Point mutations in a minibinder against a bacterial HTH merR-type domain-containing protein

Target sequence: MLYSMKQTCQKVGMTYEALKFYCNQGLVPNVKRDKNNYRVFDEHDIEWIKGLICLKRCGMSLADMKHYLALCLKGKSSIPQRKEILTKQRDFLVKKMENLQEDIAYIDGKQNYYDDVLSGKIQYTSNLIHTDEE

Starting binder sequence (91 residues): GEEEDDPFDKLSDDAQELLFTLTDDISIDQVDGTLSLIDKALKNPEEIFSSLSEEQREAAFPTLQRIKEKLSNGEDISEEVEELRKILLGN

In silico complex, binder last:
């Protein structure tokens, strides 16, 4: 089954400009053209493009995605290098998640402190202004 | 029209990347990189927008400045990005 640019955009949830950009950057290899020289995409292309969307969402740069693609084109022998790239990306995402969790915990702590001050449970203090505690 | 005459293809590589980046979701960790692309275009409009007429470049510049200001403030840029898209693609 072959799909046009427009049909492919709808199937993968991508704008026409985004798919065009990926194609112009060489990130969709081996795309065929019909007799009118329009790009046509098969099911393998669709699955590959869906993978590109996921890699970008994970934070991979264009350069990183091109490197990953070059390894994929080498076949099975490049699997160890591909795994290394994905492991590094996973570790990066875990670190970002931990940082966000710390940021949320800081905010939660401040909110709990303010609640306790307003309820009279603890005394208000400030690092920015002097307060009269008595 | 047709793929061979697609105005997107006539854009420089940097202009294509700029439009692609601006039309996608911009997560918080992508903001600084996106602002860098915008600044490059504002600093070098004749190079980055070489495919555009002088009139189109003059129209794109203030739109791009507004995108920069709003993105820096965490504001929604959807309307300005669509305006820029129309300018870059020849409308």

The site centered on a helical stretch of the target (Y16, E17, A18, K20, F21 and N24) and extended to target R33, Y38 and R39 and to the helical lysines K56 and K96. The starting binder engaged it through its N-terminal loop, helix 1 and the following loop, and helices 2 and 4. All structures were computed, and every statement about binding is a prediction drawn from a modeled interface, not a measurement. Each round tested one binder mutation on the incumbent, the best design up to that point. Below, residues belong to the binder unless assigned to the target.

1. According to the structural model, R85E greatly decreased binding to the target. R85, in helix 4, had rested against target E17 and formed a salt bridge with it. The mutant could not be placed reliably, but the reversal presumably turned an attraction into a repulsion between two carboxylates. The starting design remained the incumbent.

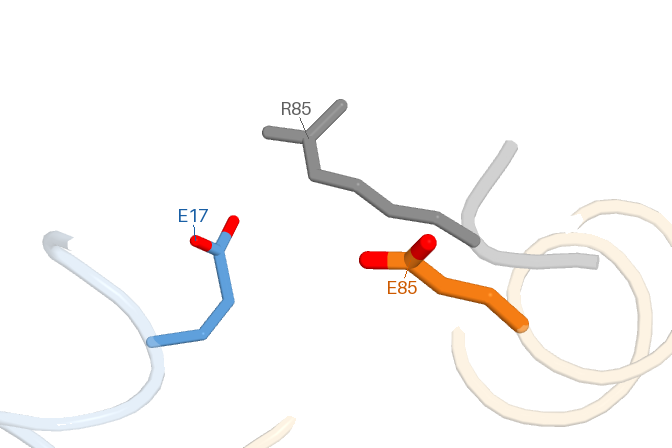
R85E beside target E17, with the old side chain in gray, the new one in orange and the target residue in blue. Throughout, dashed lines are the polar contacts of just the one model drawn; a bond that most other predictions lack is treated as absent in the text.

2. Against the incumbent, the D9N variant lost heavily on predicted affinity. D9, in the N-terminal loop, had made a salt bridge to target K20 and a hydrogen bond to target N24; the variant had no dependable binding pose. Asparagine keeps the size of aspartate and can still form hydrogen bonds, which suggested that the negative charge was what mattered.

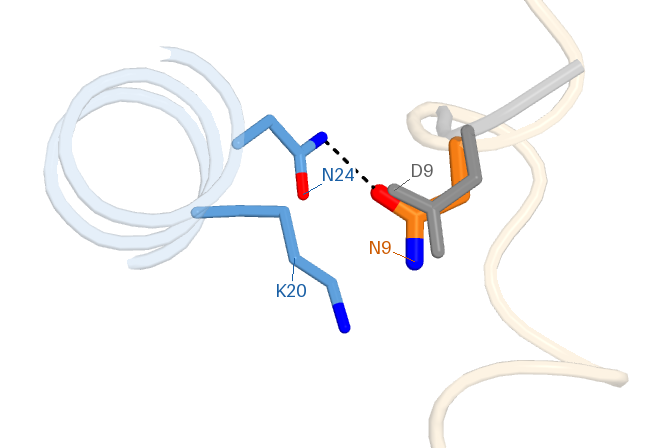
D9N with target K20 and N24.

3. Introduced into the binder, R85P compromised the predicted affinity. The modeled placement was again uncertain. Proline cannot replace the salt bridge to target E17 and tends to distort helices, but it adds no negative charge, perhaps explaining why it cost less than glutamate.

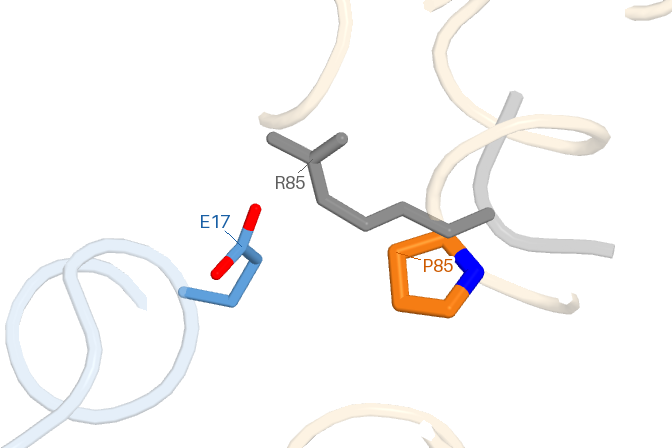
R85P with target E17.

4. In the model, D29E left binding essentially unaffected. D29, in helix 2, had formed a salt bridge with target K96, and the longer glutamate kept it while also lying against the lysine. Elsewhere, E4 lost its hydrogen bond to target N37. The two acids appeared interchangeable, and the mutation was not retained.

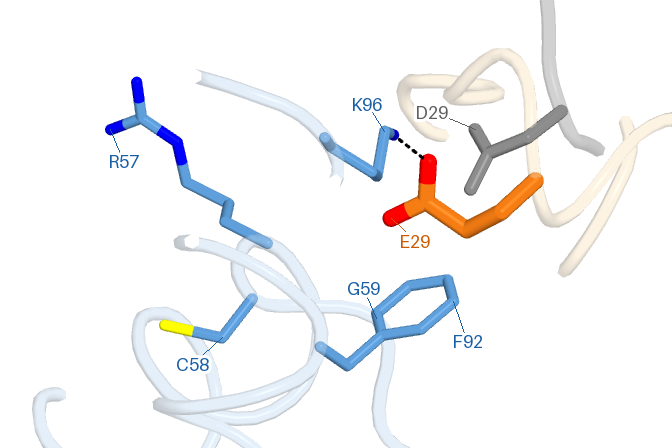
D29E with target R57, C58, G59, F92 and K96.

5. The D29A variant won on predicted affinity by a wide margin and became the incumbent. Alanine gave up the salt bridge to target K96 and settled against target C58. D25 gained a salt bridge and a backbone hydrogen bond to target R57, and F20 a backbone hydrogen bond to target K56, while E3 and E4 lost some contacts with target N37 to R39. The small nonpolar side chain probably let this part of the binder seat better.

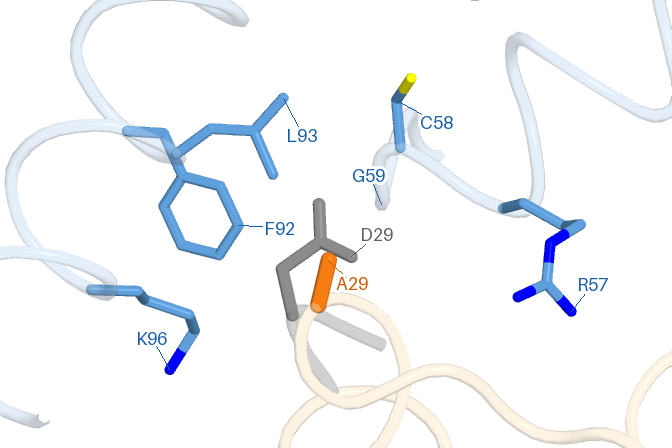
D29A with target R57, C58, L93 and K96, the old binder superimposed on the new pose.

6. With D25P, the computed affinity was reduced. Proline at this loop position lost both bonds to target R57 and found no stable replacement. S27 also lost its hydrogen bond to the backbone of target R57, and F20 separated from target K56. New contacts from E3 and Q16 did not compensate, suggesting that the loop needed the charge of aspartate, its backbone freedom, or both.

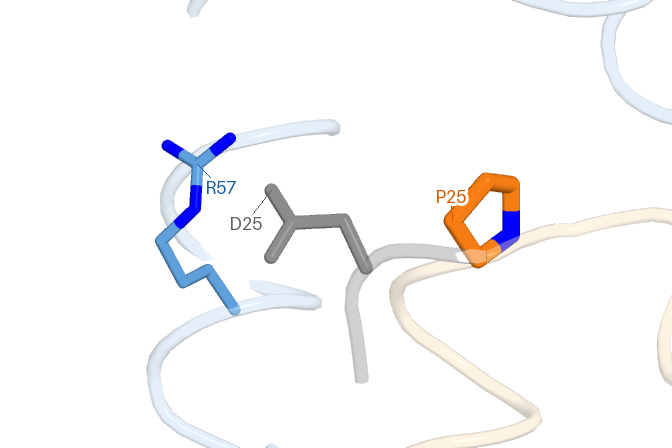
D25P with target R57.

7. The model indicated that F8Y decreased binding. F8, in the N-terminal loop, had nestled among target E17, K20 and F21. Tyrosine kept two of these contacts but lost target K20, and neighboring D9 lost its hydrogen bond to target N24. The added hydroxyl may have displaced a closely fitted ring.

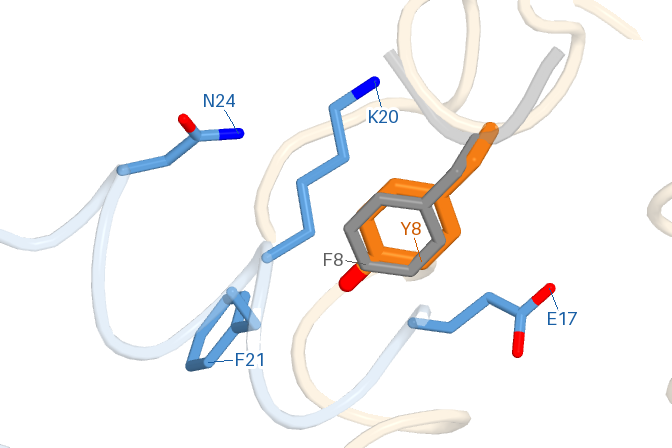
F8Y with target E17, K20, F21 and N24.

8. Against the incumbent, the E3D variant roughly tied on predicted affinity and was not kept. The shorter acid preserved this loop residue's salt bridges to target R33 and R39 and added one to target K20. The extra pairing brought no evident benefit, possibly because that lysine already had acidic partners.

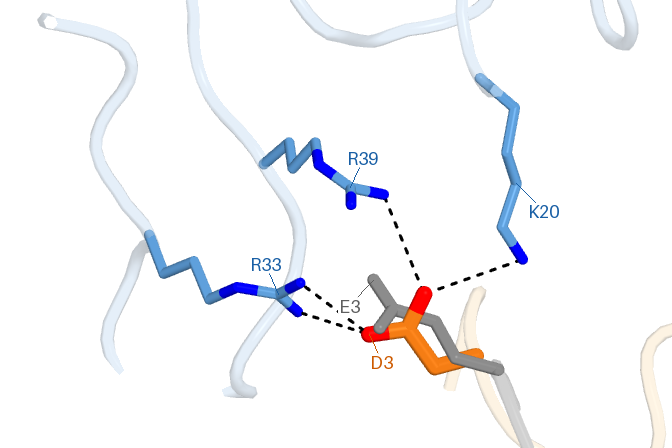
E3D with target K20, R33 and R39.

9. Introduced into helix 2, Q30Y severely compromised the modeled affinity. Glutamine had lain against target K56 and R57, whereas tyrosine touched target K56 and G59. The backbone hydrogen bonds of F20 and D25 disappeared, as did the contact of A29 with target C58. The bulky ring apparently undid much of the fit gained in round 5.

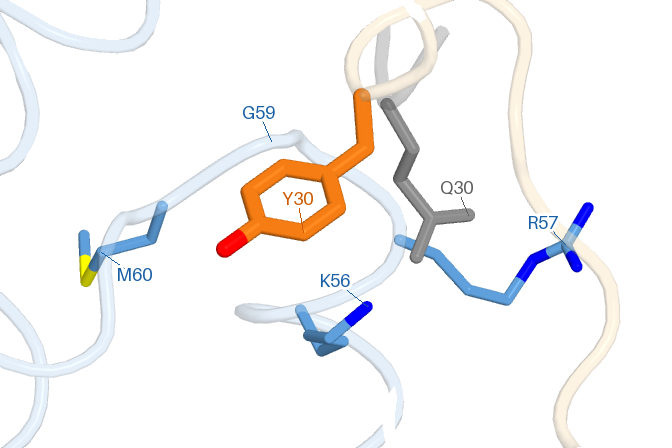
Q30Y with target K56, R57, G59 and M60.

10. According to the model, D32W sharply decreased binding. D32, in helix 2, had formed a salt bridge with target K96, while tryptophan only grazed target F92 and K96. D25 also lost its salt bridge to target R57, although T23 gained a hydrogen bond to target T15. Two charge pairs seem to have been traded for very little hydrophobic burial.

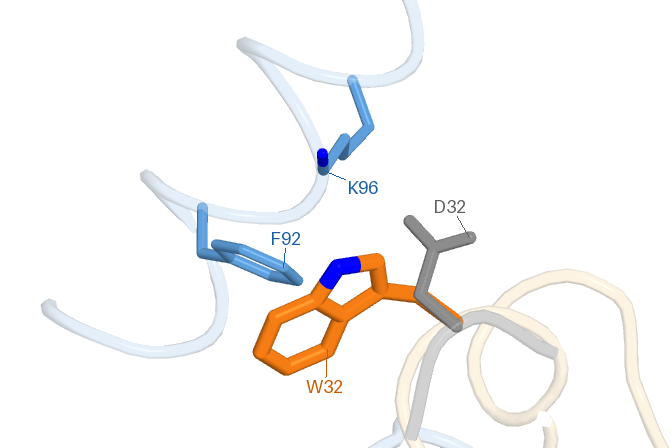
D32W with target F92 and K96.

11. The A29L variant lost badly to the incumbent on predicted affinity. Leucine reached beyond target C58 to target G59, L93 and K96, and E3, Q16 and Q30 gained contacts. However, F20, D25 and S27 lost backbone-mediated hydrogen bonds with target K56 and R57. The larger side chain probably wedged this region apart, implying that alanine suited the position through its small size.

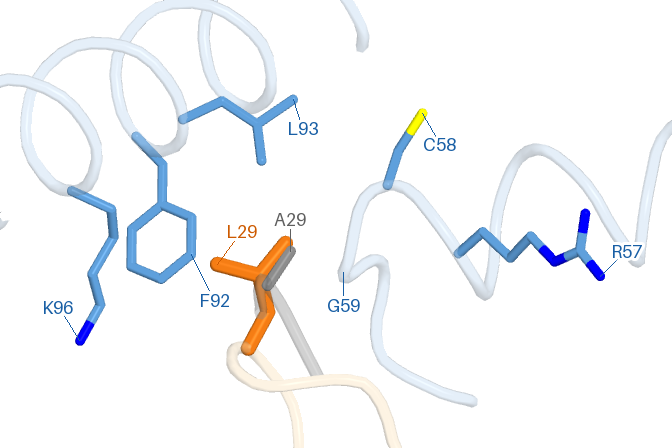
A29L with target R57, C58, G59, L93 and K96.

12. Placed in helix 4, L89N lowered the expected affinity. Leucine had leaned on target E17, but asparagine made no lasting contact. D9 lost its hydrogen bond to target N24, while F20 gained contact with target M65. A small polar amide was likely a poor substitute for leucine against the glutamate's aliphatic portion.

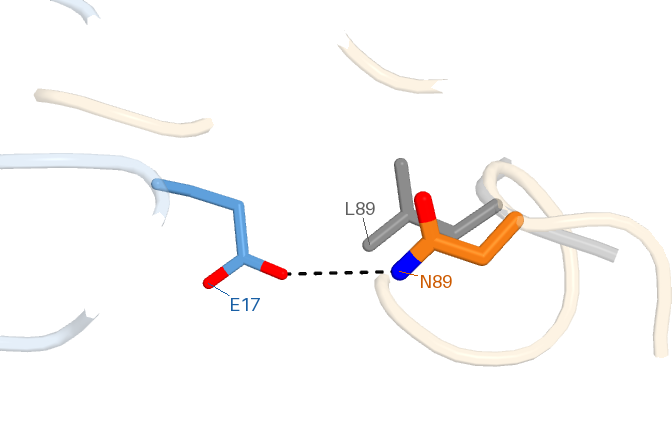
L89N with target E17.

13. In the model, E2D left binding about the same. E2, in the N-terminal loop, had touched only target Y38. Aspartate kept that contact and added salt bridges to target R33 and R39 and backbone hydrogen bonds to target Y16 and K20. The contacts did not explain the tie, and the incumbent stood.

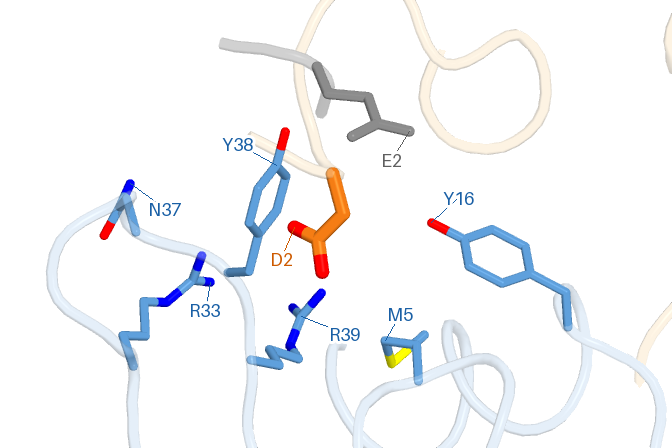
E2D with target Y16, R33, Y38 and R39, the old binder superimposed on the new pose.

14. Against the incumbent, the L89Q variant lost on predicted affinity. Glutamine replaced leucine's packing against target E17 with a hydrogen bond to the same residue. Together with round 12, this suggested that nonpolar contact was worth more here than a polar bond competing with water.

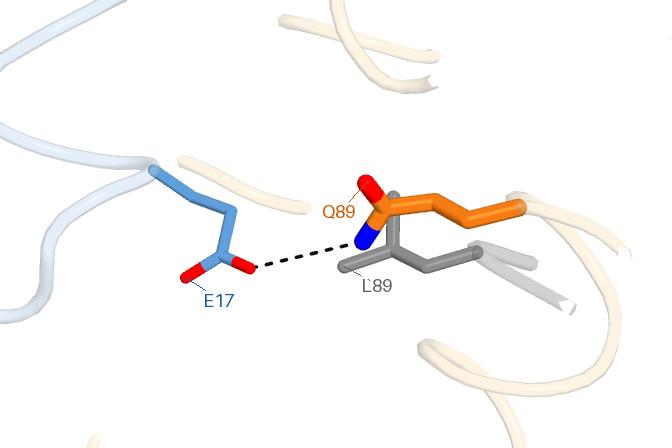
L89Q with target E17.

15. Introduced into helix 1, F20A improved the predicted affinity and was carried forward with D29A. Phenylalanine had contacted target A18, F21, Y22 and K56. Alanine retained only the first two and lost the backbone hydrogen bond to target K56, while R85 gained packing against target E17. The contacts alone did not account for the improvement, though the ring may have crowded the interface.

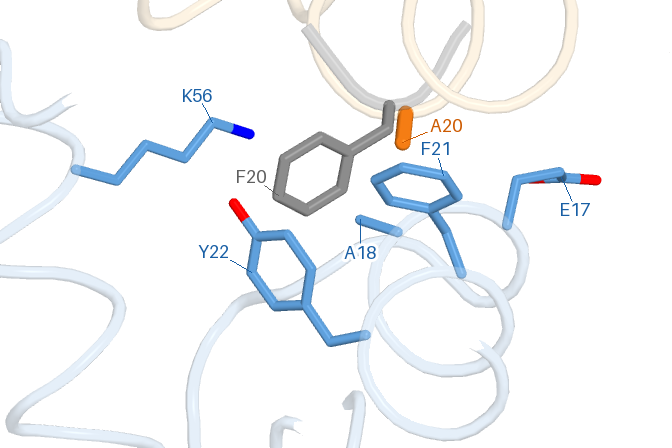
F20A with target E17, A18, F21, Y22 and K56.

16. According to the model, E2W had no appreciable effect on binding and was not adopted. In this incumbent, E2 only brushed target Y38, and tryptophan made no persistent contact. Ties for both a small acid and a large aromatic residue suggested that this position contributed little.

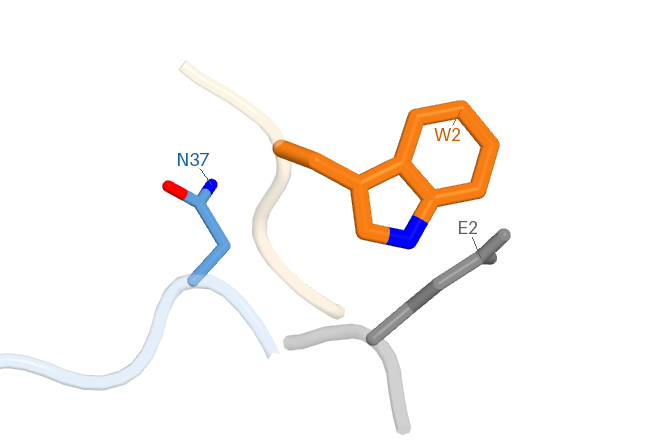
E2W with target N37, the old binder superimposed on the new pose.

17. The T21N variant approximately tied with the incumbent on computed affinity. T21, in helix 1, had scarcely reached target K56. Asparagine formed a hydrogen bond with it, and Q16 gained one to target N24. These bonds may merely have repaid the cost of displacing water, and threonine was kept.

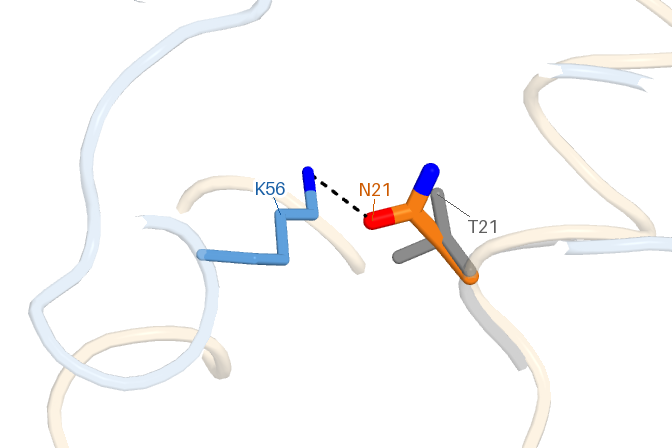
T21N with target K56.

18. Introduced into the binder, D24Q improved the predicted affinity and was retained. D24, in the loop after helix 1, had paired with target K56 in the starting design but had no stable partner in the incumbent. Glutamine lay against target M14, T15 and A18 and formed hydrogen bonds with target T15, including its backbone. T23 also bonded to target T15, and D6 and Q16 gained contacts, while D25 lost its backbone hydrogen bond to target R57. The longer, neutral side chain apparently reached a patch that aspartate had left unused.

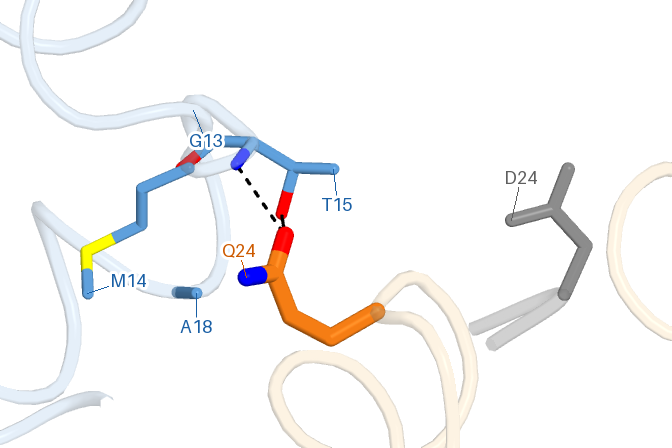
D24Q with target G13, M14, T15 and A18, the old binder superimposed on the new pose.

The best design of the series combined F20A, D24Q and D29A. Its interface was modeled with confidence, and its predicted binding was far better than that of the starting design.

Final binder sequence: GEEEDDPFDKLSDDAQELLATLTQDISIAQVDGTLSLIDKALKNPEEIFSSLSEEQREAAFPTLQRIKEKLSNGEDISEEVEELRKILLGN

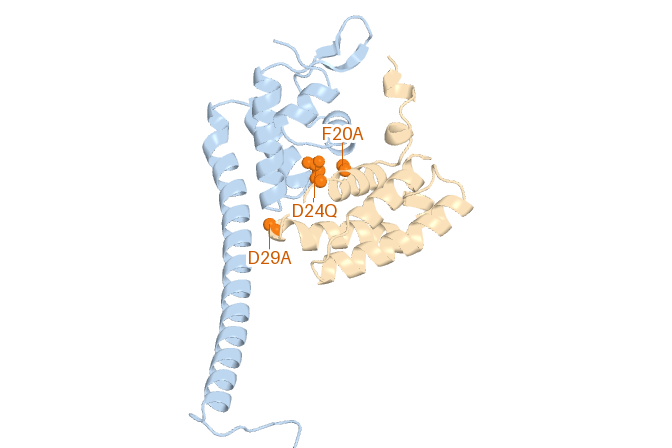
The final complex, with the target in pale blue, the binder in pale orange and the side chains changed by F20A, D24Q and D29A as orange spheres.

The predictions favored a binder that complemented the target's charges at specific places: D9 opposite target K20, D25 opposite target R57, D32 opposite target K96, and R85 opposite target E17. Every replacement tried at these positions weakened modeled binding, although proline and tryptophan changed more than charge. Nonpolar packing was favored at F8, among target E17, K20 and F21, and at L89, against target E17.

Small side chains were preferred at two helical positions, with alanine at 29 against target C58 and alanine at 20 against target A18 and F21. Glutamine was favored at 24, where it could form hydrogen bonds with target T15, and over tyrosine at 30. The mutations tried at 2, 3 and 21 made little difference, even when they added contacts. The predictions argued against bulk at 29, 30 and 32, an acid at 29, proline at 25 or 85, and added polarity at 8 or 89.